# Nanobody variants against a DUF1499 domain protein

A glutamate sits among the largely nonpolar side chains of a β-sheet face on the target, a DUF1499 domain-containing protein from Actinomycetes. The binder, a nanobody (VHH), covers this face and the loops beside it.

Target sequence: MGFTASTTQAFQYSLPYEQVFNAAMSALQAVDKATLTGADINARFITFETPFSFTSYGERIVVGFIPNEQGVIVEVTCTTKGMPNLMQNGRNRKLIARFMDALSGLVQSTAVEVTAS

Starting nanobody: QVQLVESGGGMVQPGGSLRLSCAASGFTFGDISFSWVRRAPGKGPEWVSYILSGSGLTIYADSVKGRFTISRDNAKNTLYLQMNSLKPEDTALYYCARHYFDGSKFFTYWGQGTQVTVSS

A model of the two together, with the target as the first chain:
């Protein structure tokens, strides 16, 4: 049994999928030292990663897209590449938030985070 | 190895209720987000509802909001759709669907479906 820290959040955008996808490709630039590792608009994903550092083994980020009648759900999963540190959950959430803030700015819309009702 | 098995469909009068179940196996259920999707006769698939992995956060199509409730029981590896105030327009084959990145695609697996028929 290994220990990896993984955080997933989802956000609904009221915009066409392709517009949100293209904006998301630009939004990853707002994540410090992020490197694009894969993207395919037809396969509905973007992946990127952050490097090894003093405070982290780095993270892998998967952005999945689920088009629906309201626009598109953007599902973001941030997973450590190695052993998580004590603050890894907070780090994962900050990383996701930085990405989503940039995405929302680029599409000039505010995402509604999917929350338990 | 991956299996999604829907059940709980049937015939019901307008205004009635049904609860659909989706039994999942062959993967770690708690890490996966799910949707319910339906296909009415002669029509393409229509997304109904979404539930986020872990916490159970939910989103609904406008046509079912307030009438349907998606839920999950991670201990039983089962997804549910409670359908109330059913209308003839809800007649469809209902599928549960999982959303998953397999390393090269972010895609949706579909179960076999369970039929819901709403008629007087």
């Amino acid at each position: 049994m290994g220990f990896t820290a993984s955080t997933t959040q989802a956000f609904q955008y009221s915009l066409p999928y392709e517009q949100v996808f293209n904006a998301a490709m630009s939004a990853l630039q707002a994540v410090d030292k992020a490197t694009l590792t894969g993207a395919d608009i037809n396969a509905r994903f973007i992946t990127f990663e952050t490097p090894f550092s003093f405070t982290s083994y780095g993270e892998r980020i998967v952005v999945g897209f689920i088009p629906n009648e309201q626009g598109v759900i953007v599902e973001v999963t941030c997973t450590t590449k190695g052993m998580p540190n004590l603050m890894q959950n907070g780090r994962n959430r900050k990383l996701i938030a930085r990405f989503m803030d940039a995405l929302s700015g680029l599409v000039q819309s505010t995402a509604v985070e999917v929350t338990a009702s | 190895q991956v299996q999604l098995v829907e059940s709980g469909g049937g015939m019901v009068q307008p205004g009635g209720s049904l609860r659909l179940s989706c039994a999942a196996s062959g993967f770690t259920f708690g890490d996966i987000s799910f949707s319910w999707v339906r296909r009415a006769p002669g029509k393409g698939p229509e997304w109904v509802s979404y539930i986020l992995s872990g916490s159970g956060l939910t989103i609904y199509a406008d046509s079912v909001k307030g009438r349907f409730t998606i839920s999950r029981d991670n201990a039983k590896n089962t997804l549910y759709l409670q359908m109330n105030s059913l209308k003839p327009e809800d007649t469809a084959l209902y599928y549960c669907a999982r959303h998953y990145f397999d390393g090269s695609k972010f895609f949706t697996y579909w179960g076999q479906g369970t039929q819901v028929t709403v008629s007087s």

Numbering is sequential along each chain and follows no antibody scheme. All structures and outcomes here are computed, and none is confirmed by experiment.

In the starting complex, that glutamate, target Glu75, hydrogen-bonds to binder Ser33 and Tyr50. CDR2 lies against target Ala10, Ile73 and Val114, while CDR3 covers target Phe45, Val62 and Ile66. Each mutant is built on and compared with the baseline, meaning the best design so far.

(1) Phenylalanine in place of Leu52 in CDR2, with tyrosine in place of Ser104 in CDR3, is predicted to impair binding severely. In the baseline, binder Leu52 rests against target Gln9, and binder Ser104 only grazes target Ala43 and Phe45. The mutant cannot be placed reliably on the target, so there are no new contacts to read. Added bulk is a possible cause at either position, and the starting design remains the baseline.

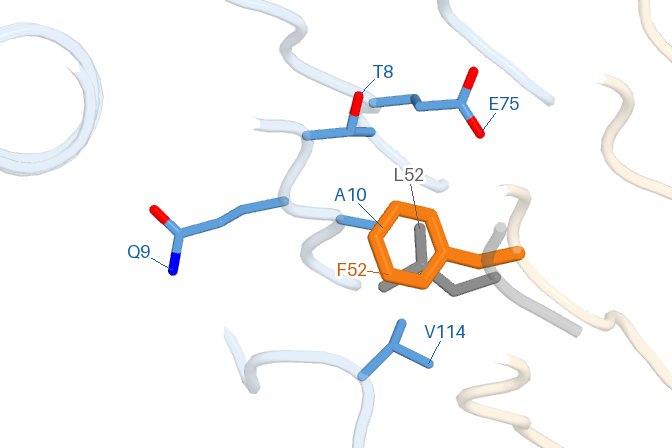
Phenylalanine in place of binder Leu52 near target Gln9, Ala10 and Glu75, with the old side chain gray, the new one orange and target residues blue. In every panel, a dashed line is a polar contact in that particular model; the text goes by what most predictions agree on, which may be fewer bonds.

(2) With glycine in place of Leu57 in CDR2, predicted affinity increases greatly. The leucine lies against target Val114 and Thr115, whereas glycine only skims that loop. Meanwhile, binder Tyr50 gains contact with target Val114, and binder Ile59 with target Gln12. Removing the side chain probably lets the rest of CDR2 settle closer. Gly57 is carried forward.

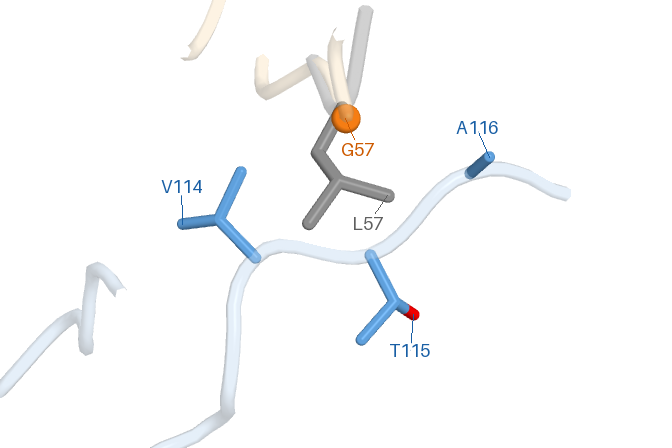
Glycine in place of binder Leu57, beside target Val114, Thr115 and Ala116.

(3) Histidine in place of Phe101 in CDR3 leaves predicted affinity about the same. The phenylalanine touches target Phe45, Thr47 and Val62. Histidine keeps Val62 and hydrogen-bonds to target Thr77, while binder Phe106 picks up target Phe45 but loses its backbone hydrogen bond to target Ala43. Gains and losses appear to cancel, and the baseline keeps Phe101.

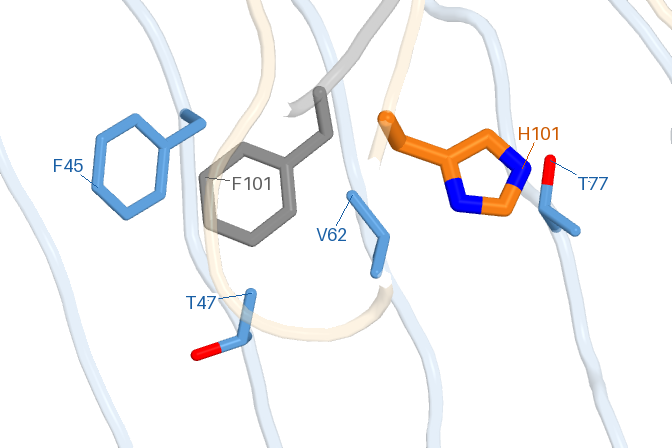
Histidine in place of binder Phe101, with target Phe45, Thr47, Val62 and Thr77.

(4) Isoleucine in place of Gly56 and histidine in place of Thr58, both in CDR2, are predicted to destabilize the complex. Isoleucine makes fuller contact with target Ala116 than glycine does, and position 58 stays at the fringe of target Val114 and Thr115. These contacts do not explain the loss, though the binder loop may need glycine's backbone freedom. Neither edit is kept.

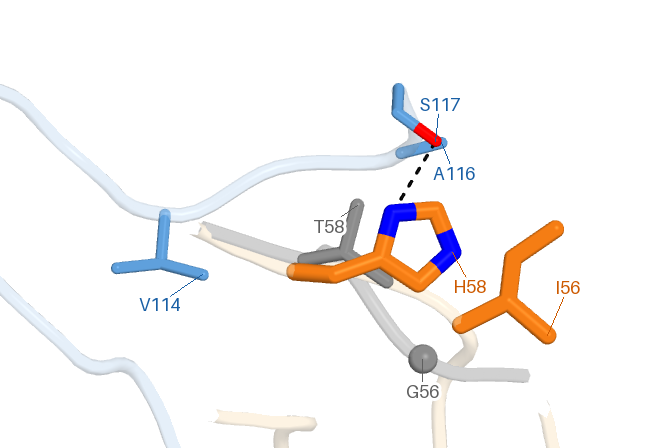
Isoleucine in place of binder Gly56 and histidine in place of Thr58, near target Val114, Ala116 and Ser117.

(5) With leucine in place of Tyr50 and asparagine in place of Gly56, both in CDR2, predicted affinity decreases sharply. The tyrosine spans target Ala10, Ile66, Ile73 and Val114 and hydrogen-bonds to target Glu75. No trustworthy arrangement emerges for the mutant. Losing that ring and hydroxyl is a plausible cause, but this pair cannot separate it from the edit at 56. The baseline stands.

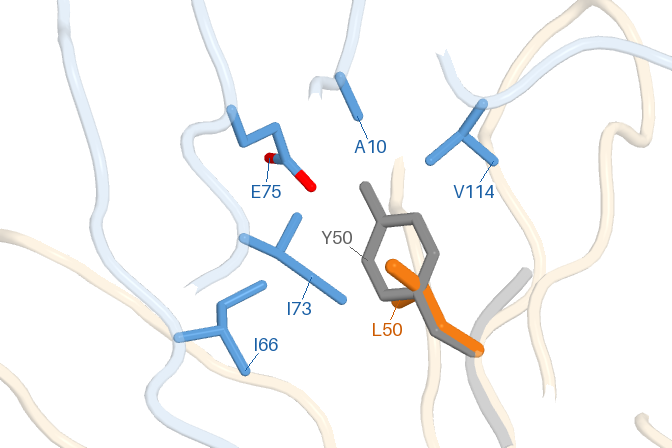
Leucine in place of binder Tyr50, laid onto the earlier design's pose among target Ala10, Ile66, Ile73, Glu75 and Val114.

(6) Serine in place of Ile32 in CDR1, together with glycine in place of Lys105 in CDR3, is predicted to improve binding. Position 32 has no lasting contact with the target in either form. The lysine leans on target Ala43, while glycine merely brushes target Ala43 and Phe45. No new contact accounts for the gain, which might come from a change in the shape of either loop. Both edits enter the baseline.

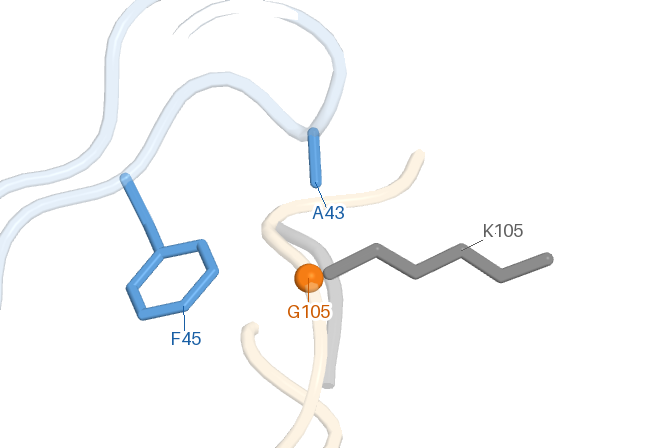
Glycine in place of binder Lys105, next to target Ala43 and Phe45.

(7) Lysine in place of Thr58 in CDR2 and tyrosine in place of Phe101 in CDR3 make no appreciable difference to predicted binding. Position 58 goes from a glancing contact to a backbone hydrogen bond with target Thr115. Tyrosine meets target Phe45, Thr47 and Val62 just as phenylalanine does, suggesting that the ring does the work and the hydroxyl is simply tolerated. Neither edit is adopted.

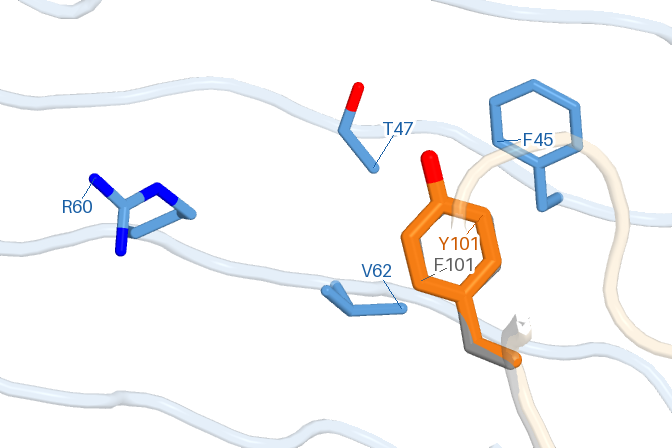
Tyrosine in place of binder Phe101, with target Phe45, Thr47, Arg60 and Val62.

(8) With lysine in place of Ser33 in CDR1 and tyrosine in place of Ser55 in CDR2, predicted affinity decreases. Lysine trades the serine's hydrogen bond to target Glu75 for a salt bridge, and position 55 loses its faint contact with target Ala116. A salt bridge inside an interface may not repay the cost of stripping water from its charges, although the tyrosine could also be responsible. Both serines stay.

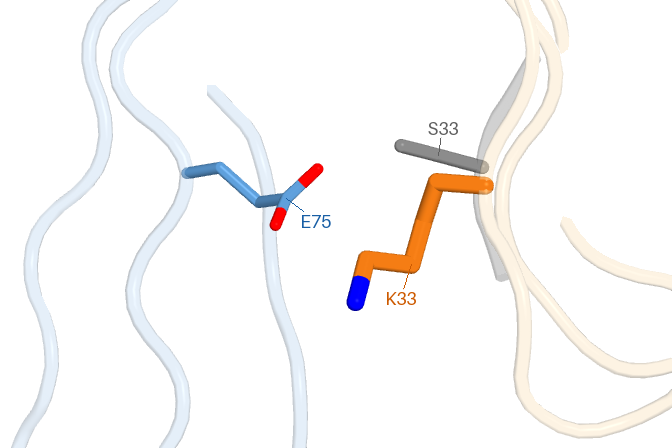
Lysine in place of binder Ser33, beside target Glu75.

(9) Isoleucine in place of Gly57 in CDR2, plus tyrosine in place of Gly105 in CDR3, is predicted to destabilize the complex substantially. Tyrosine makes firmer contact with target Ala43 than glycine does. Position 57, however, loses touch with the target's Val114 loop and only grazes target Gln9, and binder Tyr50 and Ile59 both lose target Val114. This suggests that CDR2 is displaced, though either edit may contribute. The baseline retains both glycines.

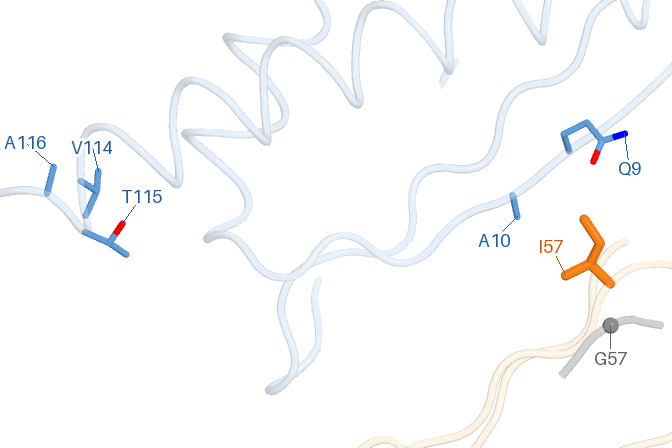
Isoleucine in place of binder Gly57, with target Gln9, Ala10, Val114, Thr115 and Ala116.

(10) Histidine in place of Ser33 in CDR1 and tryptophan in place of His99 in CDR3 bring a large decrease in predicted affinity. In the baseline, the serine bonds to target Glu75 and the histidine sits against target Ile66. The mutant's placement is too uncertain to assign contacts. Larger rings may crowd the middle of the interface, and both edits are dropped.

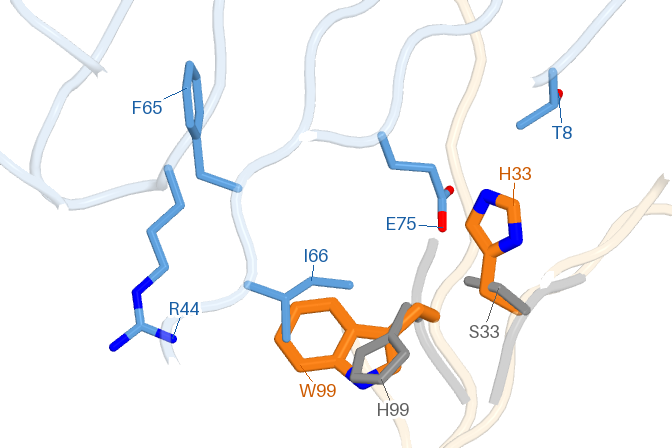
Histidine in place of binder Ser33 and tryptophan in place of His99, laid onto the earlier design's pose near target Ile66 and Glu75.

(11) Leucine in place of Phe101 in CDR3 is predicted to impair binding strongly. It keeps target Val62, but gives up target Phe45 and Thr47 and lies against the charged target Glu75. Binder Phe106 also loses its backbone bond to target Ala43. Histidine sheds those same contacts in mutant 3 without a penalty, so the likelier problem is that leucine offers neither a flat ring nor a polar group. The edit is not kept.

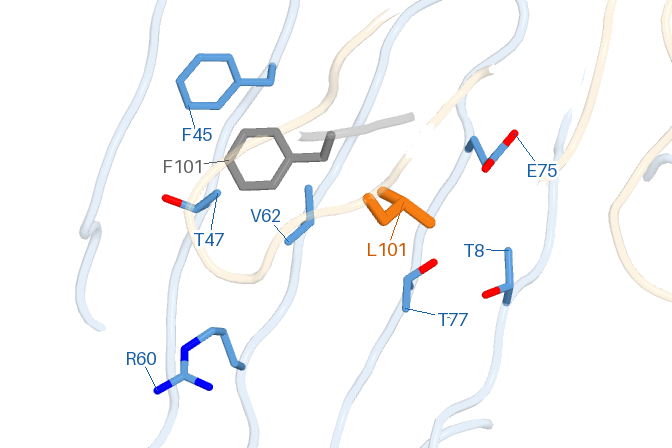
Leucine in place of binder Phe101, among target Phe45, Thr47, Val62, Glu75 and Thr77.

(12) Histidine in place of Phe101 and leucine in place of Ser104, both in CDR3, are predicted to stabilize the complex. The ring at 101 leaves target Phe45 and Thr47 for target Thr77 while holding target Val62, and binder Phe106 takes up Phe45. Position 104 shifts its light contact from target Ala43 and Phe45 to Phe45 and Thr47. Histidine alone is neutral on an earlier baseline, so the leucine or the combination may supply the gain, but leucine is never tested alone. Both edits are carried forward.

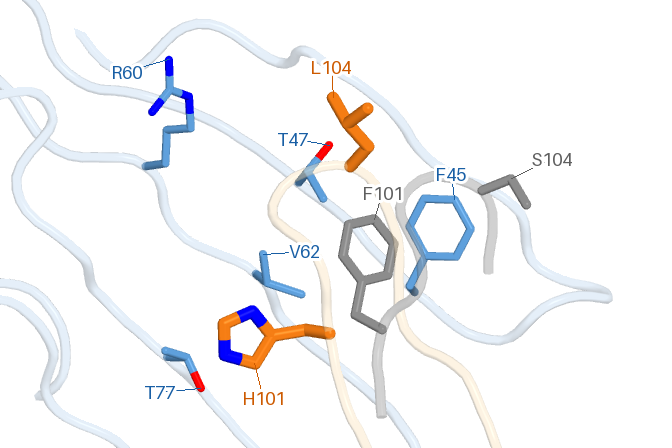
Histidine in place of binder Phe101 and leucine in place of Ser104, with target Phe45, Thr47, Val62 and Thr77.

(13) With tryptophan in place of both Gly56 in CDR2 and Gly103 in CDR3, predicted affinity decreases. Position 56 still only skims target Ala116. Position 103, previously at the edge of target Thr47, Arg60 and Val62, now lies against Arg60. The large rings find little new surface and may strain turns that suit glycine. The baseline is unchanged.

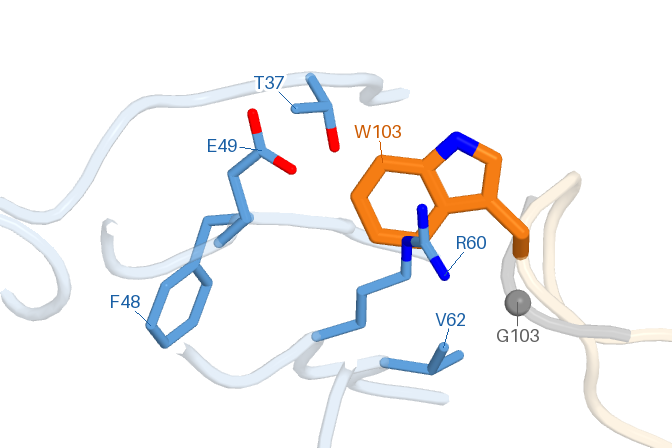
Tryptophan in place of binder Gly103, near target Glu49, Arg60 and Val62.

(14) Glutamate in place of Ser53 and arginine in place of Gly57, both in CDR2, are predicted to destabilize the complex severely. Glutamate turns a slight contact with target Thr8 into a hydrogen bond, but brings its negative charge close to target Glu75. Arginine presses against target Val114, Thr115 and Ala116, which glycine only brushes. Charge repulsion, bulk at 57 or both could outweigh the added contacts, and neither edit survives.

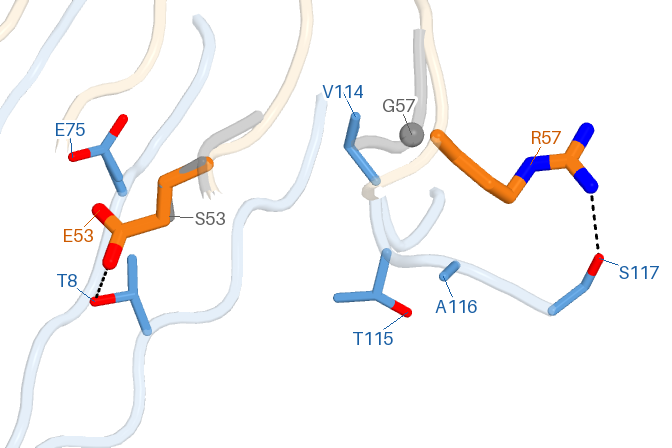
Glutamate in place of binder Ser53 and arginine in place of Gly57, with target Thr8, Glu75 and Val114 through Ser117.

(15) Aspartate in place of both Gly57 in CDR2 and Gly105 in CDR3 produces a steep decrease in predicted affinity. Where the glycines make only light contact, binder Asp57 sits against the target's Val114 loop and hydrogen-bonds to the backbone of target Ala116, while binder Asp105 meets target Phe45. Pressing carboxylates against mostly nonpolar surfaces probably costs more than that bond returns. Both glycines remain.

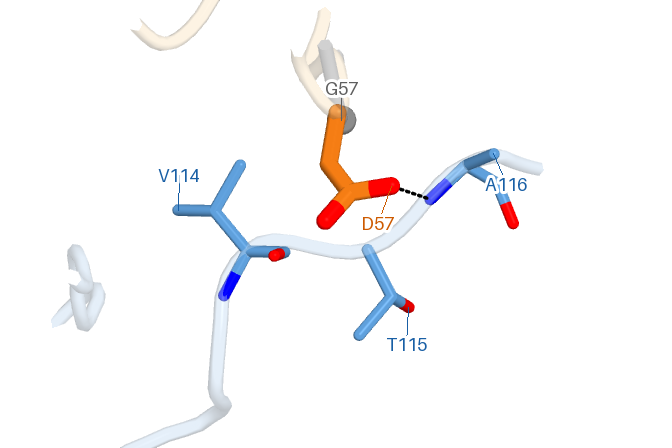
Aspartate in place of binder Gly57, beside target Val114, Thr115 and Ala116.

(16) Serine in place of Phe106 in CDR3 is predicted to impair binding greatly. The phenyl ring covers target Phe45, Gly64, Ile66 and Glu75, whereas serine scarcely reaches the surface. A glycine in a strand often leaves a hollow that a ring can fill, and this lone edit probably leaves the space over target Gly64 empty. Phe106 stays.

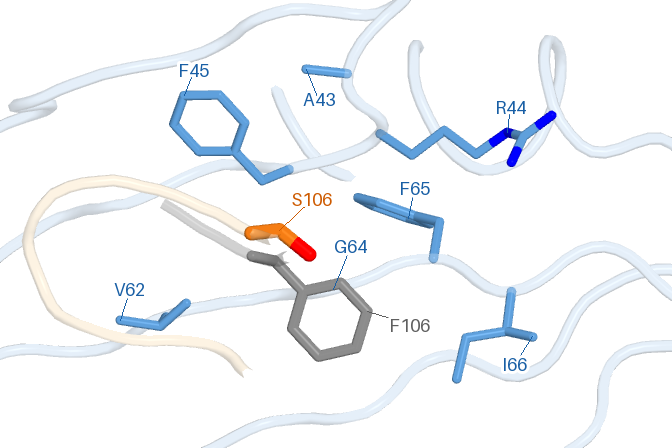
Serine in place of binder Phe106, with target Ala43, Phe45, Gly64 and Ile66.

(17) With leucine in place of Tyr50 in CDR2 as the only edit, predicted affinity decreases sharply. Leucine still touches target Ile66 and Ile73, but loses target Ala10 and the hydrogen bond to target Glu75. Binder Ile59 also loses target Ile73, and backbone hydrogen bonds between the framework and target Glu69 and Gln70 disappear. Hydrophobicity alone seems insufficient here, which agrees with mutant 5. Tyr50 is retained.

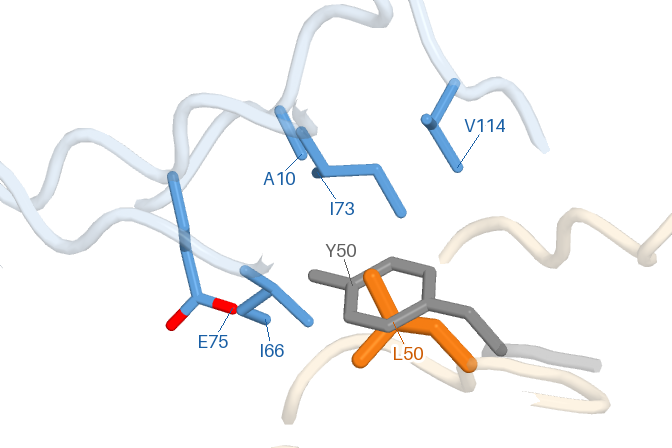
Leucine in place of binder Tyr50, among target Ala10, Ile66, Ile73, Glu75 and Val114.

The best design overall is mutant 12, whose predicted binding is far better than that of the starting nanobody. It differs from the start by carrying Ser32, Gly57, His101, Leu104 and Gly105, and its interface is modelled with confidence.

Final nanobody: QVQLVESGGGMVQPGGSLRLSCAASGFTFGDSSFSWVRRAPGKGPEWVSYILSGSGGTIYADSVKGRFTISRDNAKNTLYLQMNSLKPEDTALYYCARHYHDGLGFFTYWGQGTQVTVSS

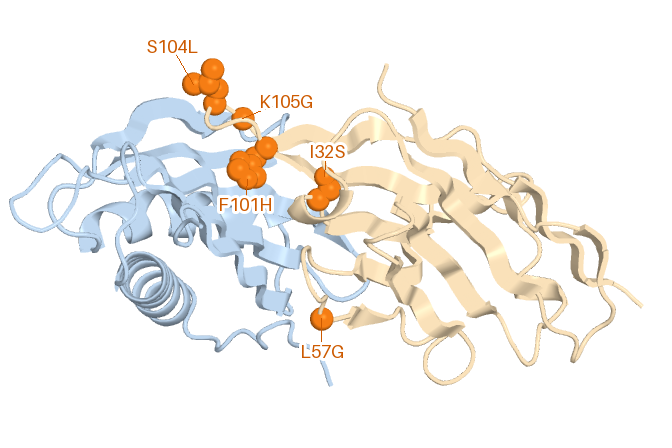
The whole final complex, with the target pale blue, the binder pale orange and the side chains that differ from the start as orange spheres.

Against this target, the predictions favor flat rings across the sheet. Binder position 50 does best with tyrosine, which covers target Ala10, Ile66 and Ile73 while hydrogen-bonding to Glu75. Position 106 favors phenylalanine over target Gly64 and Ile66. Position 101, against target Val62, accepts phenylalanine, histidine and apparently tyrosine, but not leucine. Binder Trp47, Ile59 and Tyr60 also contact the target, although no edit tests them.

Around those rings, the predictions mostly favor small residues. Glycine at binder position 57, facing the target's Val114 loop, has the clearest support. The evidence for Ser33, Gly56, Gly103 and Gly105, as for the larger His99 and Leu104, comes only from paired edits. The modelled results argue against removing the rings, adding a bulky or charged side chain at 57 and, less certainly, placing either charge beside target Glu75, where neutral hydrogen-bond donors fare better.